# Fitting a nanobody to a VapC family toxin

How can a binder cover aromatic rings that lie among charged side chains? This site on a type II toxin-antitoxin system VapC family toxin from Candidatus Woesearchaeota poses that problem. Its mostly helical surface offers tyrosine and phenylalanine for nonpolar contact, interspersed with lysines and acids that are costly to bury unpaired.

Target sequence: MRYFFDTYALVEIAEGSLSYEKYLESDAVTLKDNLAELYYFLLKKYDDKTADFFLDKFSKIAVELPITFIAKAMIFKHNHTKTRFSYIDCLGYIYSLENKRIFLTGDRAFEGMENVELVR

Starting nanobody: DVQLQESGGGLVQAGGSLRLSCAASGSTDSIIIRGWWRQAPGKEREFVARISVSGKTNLADSVKGRFTISIDSAENTLALQMNRLKPEDTAVYYCFARAERSYWGQGTQVTVSS

Modelled complex:
């Protein structure tokens, strides 16, 4: 199984969530934007040492977002204004669809959507 | 490799206090987060408290104001002070350490009688 880790998944993995343990050895990628969100979350909740540790750990699975995906992601966001997906949510979701990776998240806003594995 | 050993569990009346301890041994320099989780019968394990290497703490909403987490660096032990205990706090309490992977103790039973 090939995954995309959204920020929710990155946080759960960093905090050692039991429901996310099976994904630790998966073929996964994430965006630098998701890592920025992770870092800021860990900096606020913990400290810079914790944030640095997990940034270093996940930097090894970071991928570049092709420019052509920006338009697709923002069109997707525009067509889903009621759900109020964040900018980064849409980038990761579209990247996942285009690269045939399962979008791993616990955000209930994605419940029932194509290509999503919802884990809380 | 990290090994965790809890102590301090037991039976206490509602309104009482207990102090749990967790001794860590092995590759303890690698630990970035320490904490406590608990599991009541028939329920999933739930977060209670965690503390970072810098000493910043986070507690579950259900225990804020009643529980305190701390590290005794001289003894390399993690503590959970539990005050004003309620029957709902009855659970097995697990010591937790996050490094490259997660490590768990075997758990200590806390029972709060009404």
């Amino acid at each position: 199984m090939r995954y995309f880790f959204d920020t929710y998944a990155l946080v759960e993995i960093a905090e050692g969530s039991l429901s996310y343990e099976k994904y630790l050895e998966s073929d996964a990628v994430t965006l630098k934007d998701n890592l920025a969100e992770l870092y800021y979350f860990l900096l606020k909740k913990y400290d810079d040492k914790t944030a640095d540790f997990f940034l270093d750990k996940f930097s090894k699975i970071a991928v570049e977002l092709p420019i052509t995906f920006i338009a697709k992601a923002m069109i997707f966001k525009h067509n889903h204004t009621k759900t109020r997906f964040s900018y980064i949510d849409c980038l990761g979701y579209i990247y996942s669809l285009e690269n045939k990776r399962i979008f791993l998240t616990g955000d209930r806003a994605f419940e029932g959507m194509e290509n999503v594995e919802l884990v809380r | 490799d990290v090994q965790l050993q809890e102590s301090g569990g037991g039976l206490v009346q509602a309104g009482g206090s207990l102090r749990l301890s967790c001794a860590a041994s092995g590759s303890t320099d690698s630990i970035i987060i320490r904490g406590w989780w608990r599991q009541a019968p028939g329920k999933e394990r739930e977060f209670v408290a965690r503390i970072s290497v810098s000493g910043k703490t986070n507690l579950a909403d259900s225990v804020k104001g009643r529980f305190t987490i701390s590290i005794d660096s001289a003894e390399n032990t993690l503590a959970l002070q539990m005050n004003r205990l309620k029957p709902e706090d009855t659970a097995v309490y697990y010591c937790f350490a996050r490094a490259e992977r997660s490590y768990w103790g075997q758990g200590t039973q806390v029972t709060v009688s009404s």

All structures and outcomes here are computed rather than measured, with changes in binding taken from how a structure prediction model rates each interface. Numbering is sequential along each chain, not an antibody scheme. Substitutions are always in the nanobody, and each mutant is compared with its parent, the best design so far.

## 1. Ser54Tyr, Phe96Thr and Ser102Asn

What happens when CDR2 gains a ring and CDR3 loses one?

Result: The model sees about the same prospect of binding, so the parent stays. Tyr54 gives up serine's hydrogen bonds to target Asp47 and lies against target Asp47 and Lys49. Thr96 loses the contact with target Gly16, while Asn102 gains a hydrogen bond to target Glu21. Gains and losses may cancel.

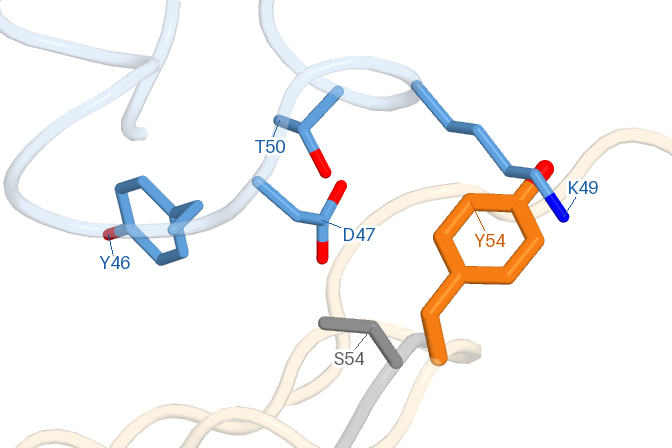
Ser54Tyr beside target Tyr46, Asp47 and Lys49, with the old side chain gray, the new one orange and target residues blue. Here and below, any dashes link polar atoms that lie close in one sampled model; the discussion ignores those that don't recur across predictions.

## 2. Arg98Gln, Glu100Ser and Ser102Thr

How does CDR3 fare with neutral side chains in place of two charges?

Result: This mutant is far less likely to bind, by the model, and has no reliable placement on the target. In the parent, Arg98 hydrogen-bonds to the backbone of target Ile13 and Ala14 and rests on target Phe54, while Glu100 pairs with target Lys57. Removing both may leave the loop unanchored.

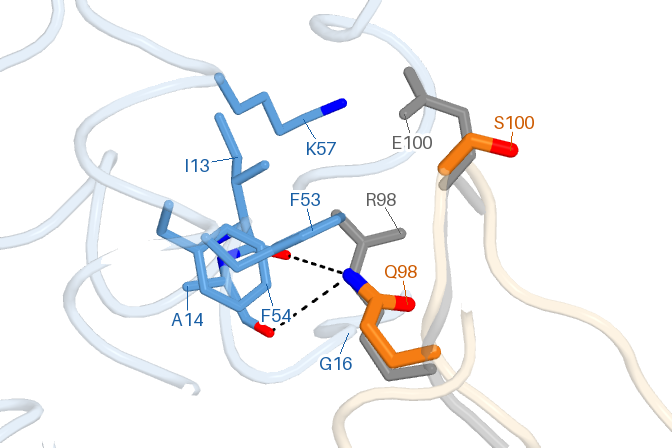
Arg98Gln and Glu100Ser with target Ile13, Ala14, Phe54 and Lys57.

## 3. Ser52Thr and Lys56Val

What do two branched side chains do in CDR2?

Result: The score is essentially unchanged, and the parent is retained. Thr52 keeps serine's contact with target Tyr46 and hydrogen bond to target Asp47. Val56 still meets target Tyr46 but loses lysine's contact with target Lys45 and hydrogen bond to the backbone of target Lys44.

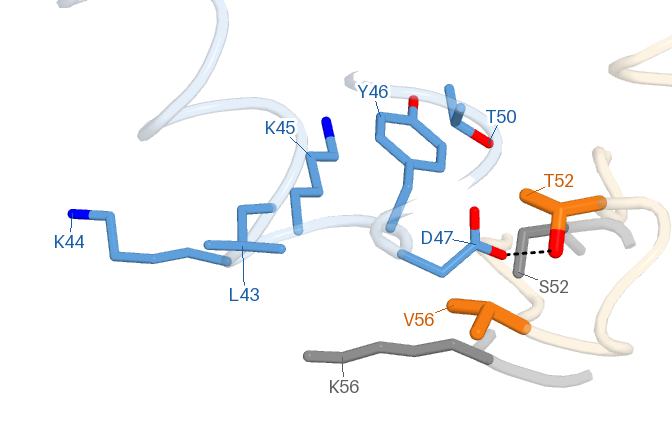
Lys56Val and Ser52Thr near target Lys44, Lys45, Tyr46 and Asp47.

## 4. Lys56Ser, Asn58Thr and Arg98Gln

What follows from neutral polar substitutions across CDR2 and CDR3?

Result: The combination is expected to hurt greatly, and the model finds no dependable binding arrangement. The parent's Lys56 and Asn58 both lie against target Lys45, and Arg98 reaches target Ile13 and Ala14. Arg98Gln also appears in mutant 2, making it a suspect without proving it responsible.

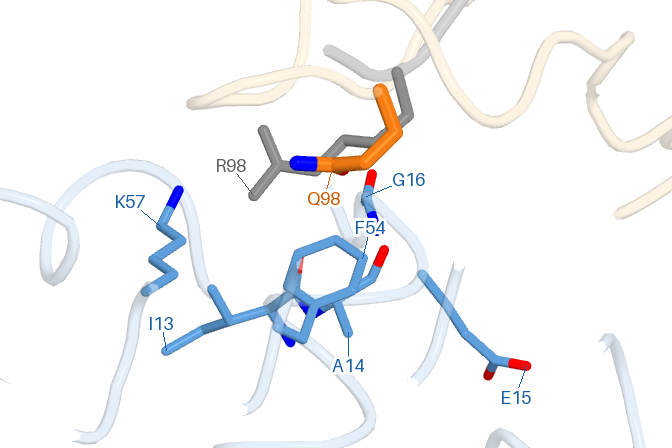
Arg98Gln with target Ile13, Ala14 and Phe54.

## 5. Val53Ser, Lys56Val and Ala99Gly

How do three smaller side chains change the fit?

Result: The mutant is superior by the score and becomes the parent. Ser53 hydrogen-bonds to target Lys49, which valine only leaned against, so a hydroxyl plausibly suits this charged neighbor. Val56 rests on target Tyr46, and Gly99, like alanine, hardly reaches target Phe53. Lys56Val brought no gain in mutant 3, so it cannot take the credit alone.

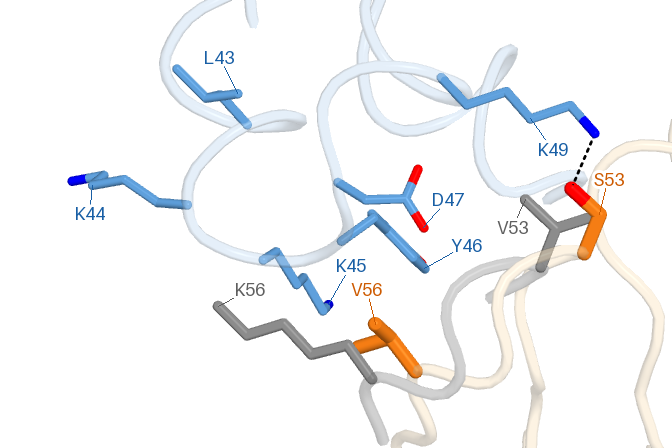
Lys56Val and Val53Ser near target Lys45, Tyr46 and Lys49.

## 6. Ser52Thr and Asn58Asp

What comes of adding a methyl group and a negative charge to CDR2?

Result: Together they are expected to help greatly, and both are carried forward. Asp58 turns asparagine's simple contact with target Lys45 into a salt bridge, although it also sits near the like charge of target Glu15. Thr52 keeps the hydrogen bond to target Asp47 and restores contact with target Tyr46. The charge pair is a plausible source of the gain, but it is not tested alone.

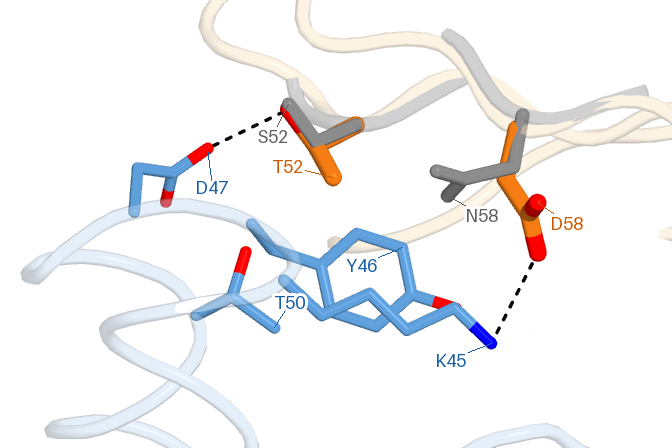
Ser52Thr and Asn58Asp beside target Lys45, Tyr46 and Asp47.

## 7. Ile32Tyr and Ile33Trp

How does the target's aromatic patch receive two rings from CDR1?

Result: By the model, binding becomes far less likely. Tyr32 keeps target Phe53 and Phe54 but loses target Lys49 and Thr50. Trp33 extends from target Thr50 to Ala14, Glu15, Tyr46 and Phe54. Meanwhile, binder Arg50 loses its salt bridge with target Glu15 and its contact with target Tyr46, suggesting that the added bulk displaces useful interactions.

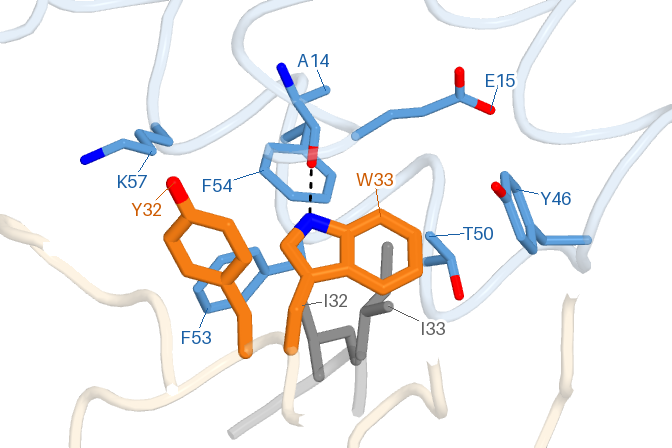
Ile32Tyr and Ile33Trp among target Glu15, Tyr46, Thr50, Phe53 and Phe54.

## 8. Ile32Val and Glu100Trp

What if CDR1 is trimmed while a CDR3 acid becomes aromatic?

Result: The mutant is far inferior by the score. Val32 holds target Phe53 and Phe54 but no longer reaches target Lys49 or Thr50. Trp100 lies against target Leu24, Lys57 and Phe58, giving up glutamate's salt bridge and backbone hydrogen bond to that lysine. The new nonpolar contact apparently fails to cover the combined losses.

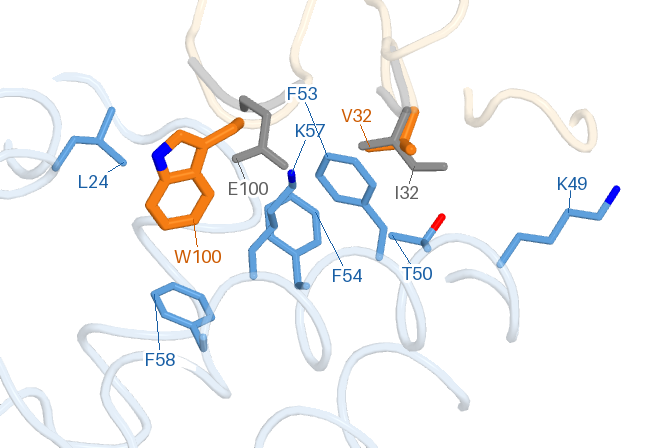
Ile32Val and Glu100Trp with target Leu24, Phe53, Phe54, Lys57 and Phe58.

## 9. Thr52Ser and Val56Lys

What happens when two CDR2 positions return to their starting residues?

Result: The reversal is expected to hurt badly. Ser52 makes the same contacts as threonine. Lys56 keeps target Tyr46, lets go of target Asp47, and again meets target Lys45 and the backbone of target Lys44. Its positive charge may be unwelcome among those lysines, but the opposite swap was neutral in mutant 3, so the effect seems to depend on context.

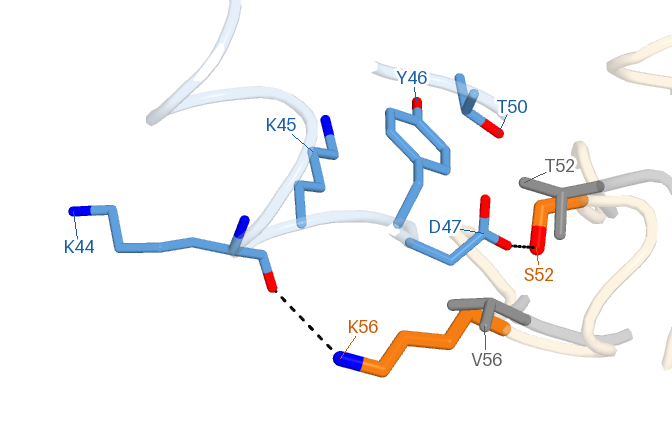
Val56Lys and Thr52Ser beside target Lys44, Lys45, Tyr46 and Asp47.

## 10. Ser54Trp and Phe96Trp

What does a tryptophan in each of CDR2 and CDR3 do?

Result: Little change in binding is predicted, and neither substitution is kept. Trp54 lies against target Asp47 and Lys49, which serine only grazes. Trp96 adds target Glu15 to phenylalanine's contact with target Gly16. These spots seem to have room for large rings without rewarding them.

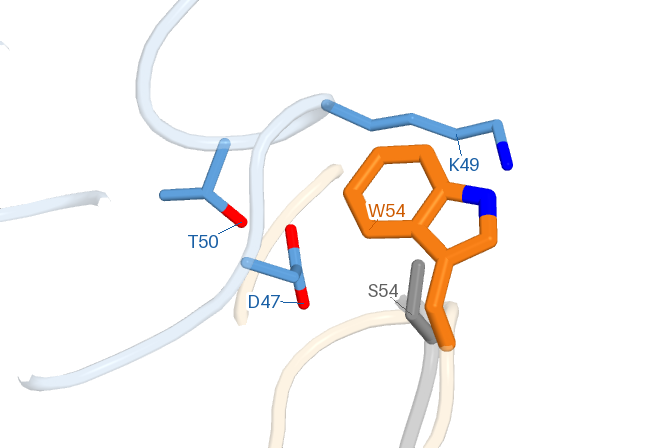
Ser54Trp near target Asp47, Lys49 and Thr50.

## 11. Ser53Val and Val56Arg

How does CDR2 respond to losing a hydroxyl and gaining an arginine?

Result: The score marks this mutant as far inferior. Val53, like the parent's serine, scarcely meets target Lys49. Arg56 keeps valine's contact with target Tyr46 and adds hydrogen bonds to the backbone of target Lys44 and Tyr46. The contacts do not explain the drop, though mutant 9 also placed a positive charge here.

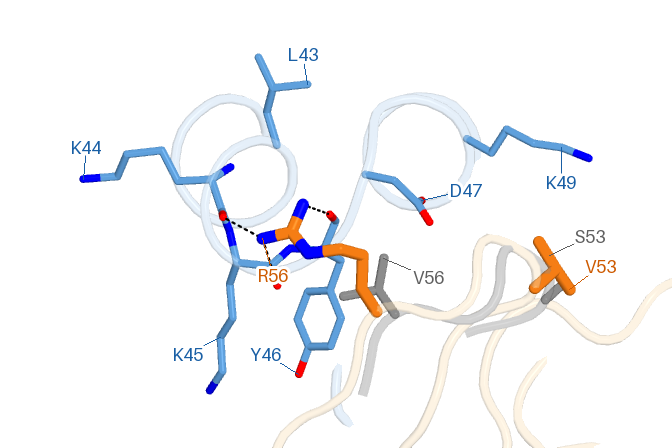
Val56Arg and Ser53Val near target Lys44, Tyr46 and Lys49.

## 12. Arg50Asn and Phe96Ser

What do small polar residues do opposite target Glu15 and Gly16?

Result: Binding is much less likely, by the model. Asn50 keeps a hydrogen bond to target Tyr46 but loses arginine's contact with that residue's surface and its salt bridge with target Glu15. Ser96 no longer holds target Gly16. Since mutant 1 tolerated losing that contact, the missing arginine is the likelier cause.

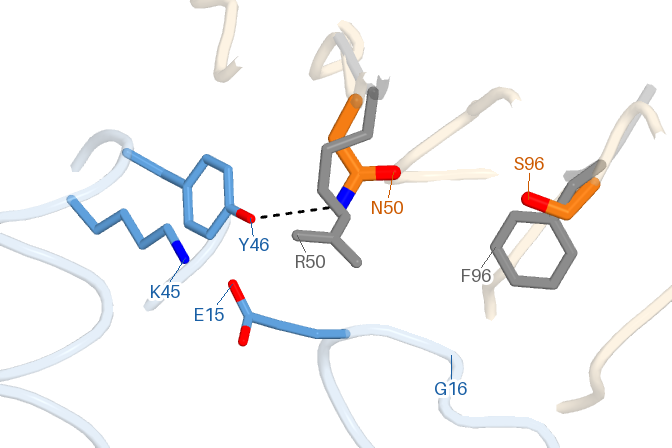
Arg50Asn and Phe96Ser with target Glu15, Gly16 and Tyr46.

## 13. Ser53Arg, Phe96Asp and Arg98Gln

What is the effect of redistributing charge between CDR2 and CDR3?

Result: These substitutions are expected to hurt severely. Arg53 finds no steady partner, and Asp96 only skims target Glu15 and Gly16, bringing one acid toward another. Gln98 meets target Gly16 but loses arginine's backbone partner, target Ile13, and its contact with target Phe54. The salt bridge from binder Glu100 to target Lys57 also disappears.

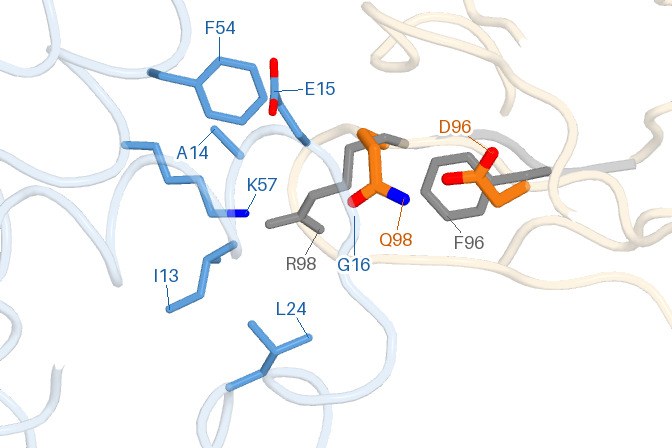
Arg98Gln and Phe96Asp with target Ile13, Glu15, Gly16 and Phe54.

## 14. Thr52Tyr and Ser54Asp

How do a ring and an acid fare beside target Tyr46 and Asp47?

Result: The model makes this mutant far less likely to bind. Tyr52 reaches target Thr50, Phe54 and the backbone of Ala14, but loses the hydrogen bond to target Asp47, while binder Ile32 loses target Lys49 and Thr50. Asp54 gains contact with target Lys49 yet sits close to target Asp47. Crowding and charge repulsion may both contribute.

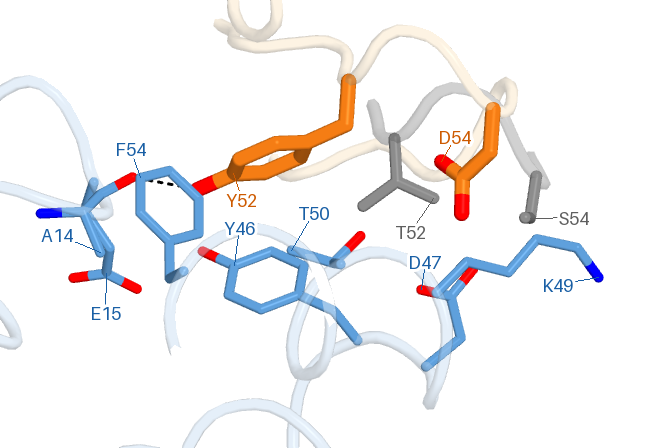
Thr52Tyr and Ser54Asp among target Tyr46, Asp47, Lys49 and Phe54.

## 15. Ile32Ala and Arg98Val

What do smaller nonpolar side chains do around target Phe54?

Result: This mutant is more likely to bind, by the model, and becomes the parent. Ala32 keeps target Phe53 and Phe54 while releasing target Lys49 and Thr50, and binder Ile33 gains target Tyr46 and Phe54. Val98 gives up the hydrogen bond to target Ile13, rests on target Ala14 and Phe54, and removes a positive charge near target Lys57. All the Gln98 mutants also removed that charge and fared badly, so nonpolar contact may matter more than neutrality.

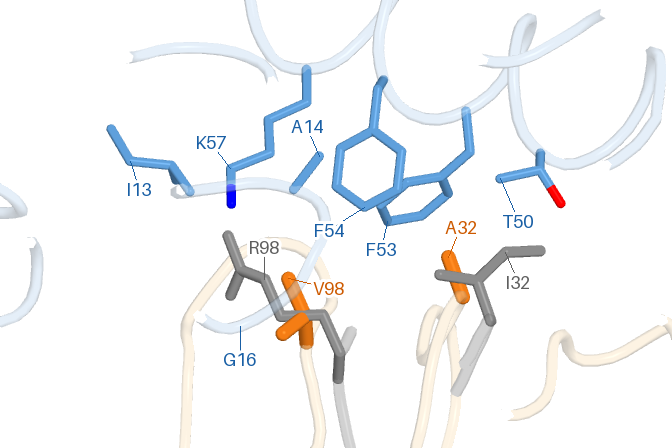
Arg98Val and Ile32Ala near target Ala14, Phe53, Phe54 and Lys57.

## 16. Ala32Leu and Arg50Tyr

What happens with a longer side chain in CDR1 and a ring replacing the CDR2 arginine?

Result: The mutant is greatly inferior by the score and docks differently. Leu32 leaves target Phe53 and Phe54 and only brushes target Glu15 and Gly16. Tyr50 abandons target Glu15 and Tyr46 for Leu24, Phe53, Phe54 and Lys57. Arginine's salt bridge may help set the nanobody's orientation, although leucine could share the blame.

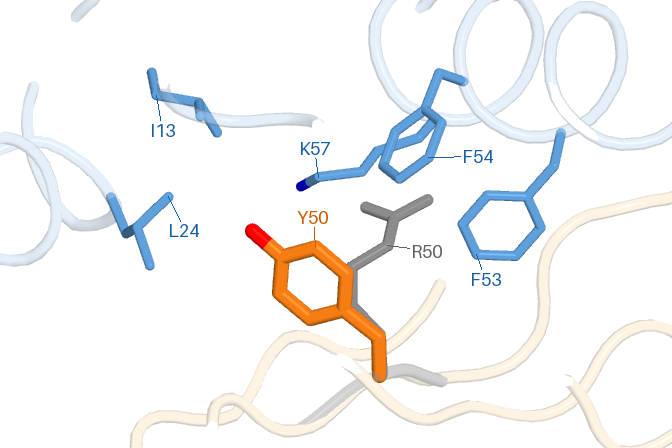
Arg50Tyr, with the old binder laid onto the new pose, near target Leu24, Phe53, Phe54 and Lys57.

## 17. Asp58Asn, Arg101Glu and Ser102Gly

What if CDR2 loses an acid while CDR3 gains one?

Result: The change is expected to hurt, so the parent stands. Asn58 loses the salt bridge and barely reaches target Lys45. Positions 101 and 102 make only marginal contact before and after, with target Lys57 and Leu24 respectively. Together with mutant 6, this points to the value of Asp58.

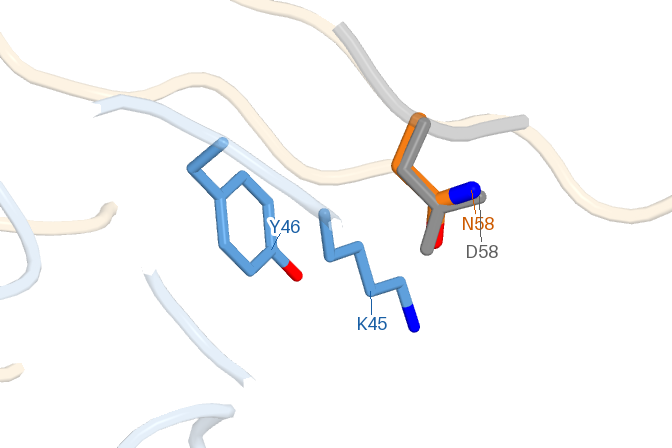
Asp58Asn beside target Lys45 and Tyr46.

## The resulting design

Mutant 15 is the best overall, with a confidently modelled interface and a far superior score to the start. It carries Ile32Ala, Ser52Thr, Val53Ser, Lys56Val, Asn58Asp, Arg98Val and Ala99Gly.

Final nanobody: DVQLQESGGGLVQAGGSLRLSCAASGSTDSIAIRGWWRQAPGKEREFVARITSSGVTDLADSVKGRFTISIDSAENTLALQMNRLKPEDTAVYYCFAVGERSYWGQGTQVTVSS

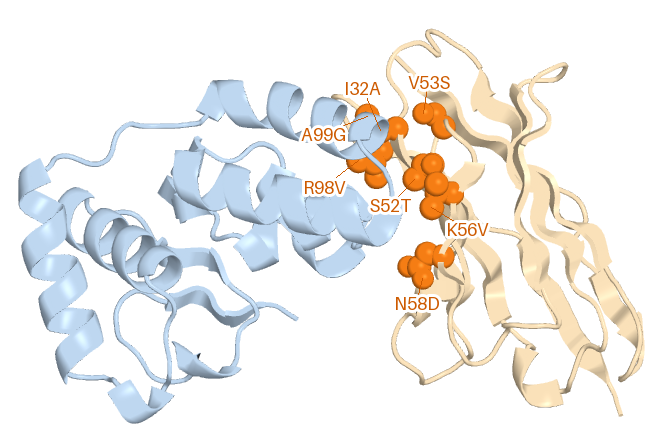
The whole final complex, with the target pale blue, the binder pale orange and side chains that differ from the start as orange spheres.

## What does this target want from a binder?

The predictions favor compact side chains over the target's rings: Ala32, Ile33 and Val98 around target Phe54, and Thr52 and Val56 on target Tyr46. They also favor matched charges alongside, with binder Arg50 paired to target Glu15 and binder Asp58 to target Lys45. In the final model, binder Glu100 pairs with target Lys60, while framework Trp37, Arg45 and Trp104 cover the target stretch from Gly16 to Leu24. Binder positions 54 and 96 appear more permissive, though mutants with an acid at either fare badly.

The predictions discourage large rings at binder positions 32, 33, 52 and 100, glutamine at 98, replacing Arg50, and restoring a positive charge at 56 once Asp58 is present. Every mutant combines substitutions, so these preferences are inferences. Overall, the model favors small, fitted side chains and paired charges over added bulk.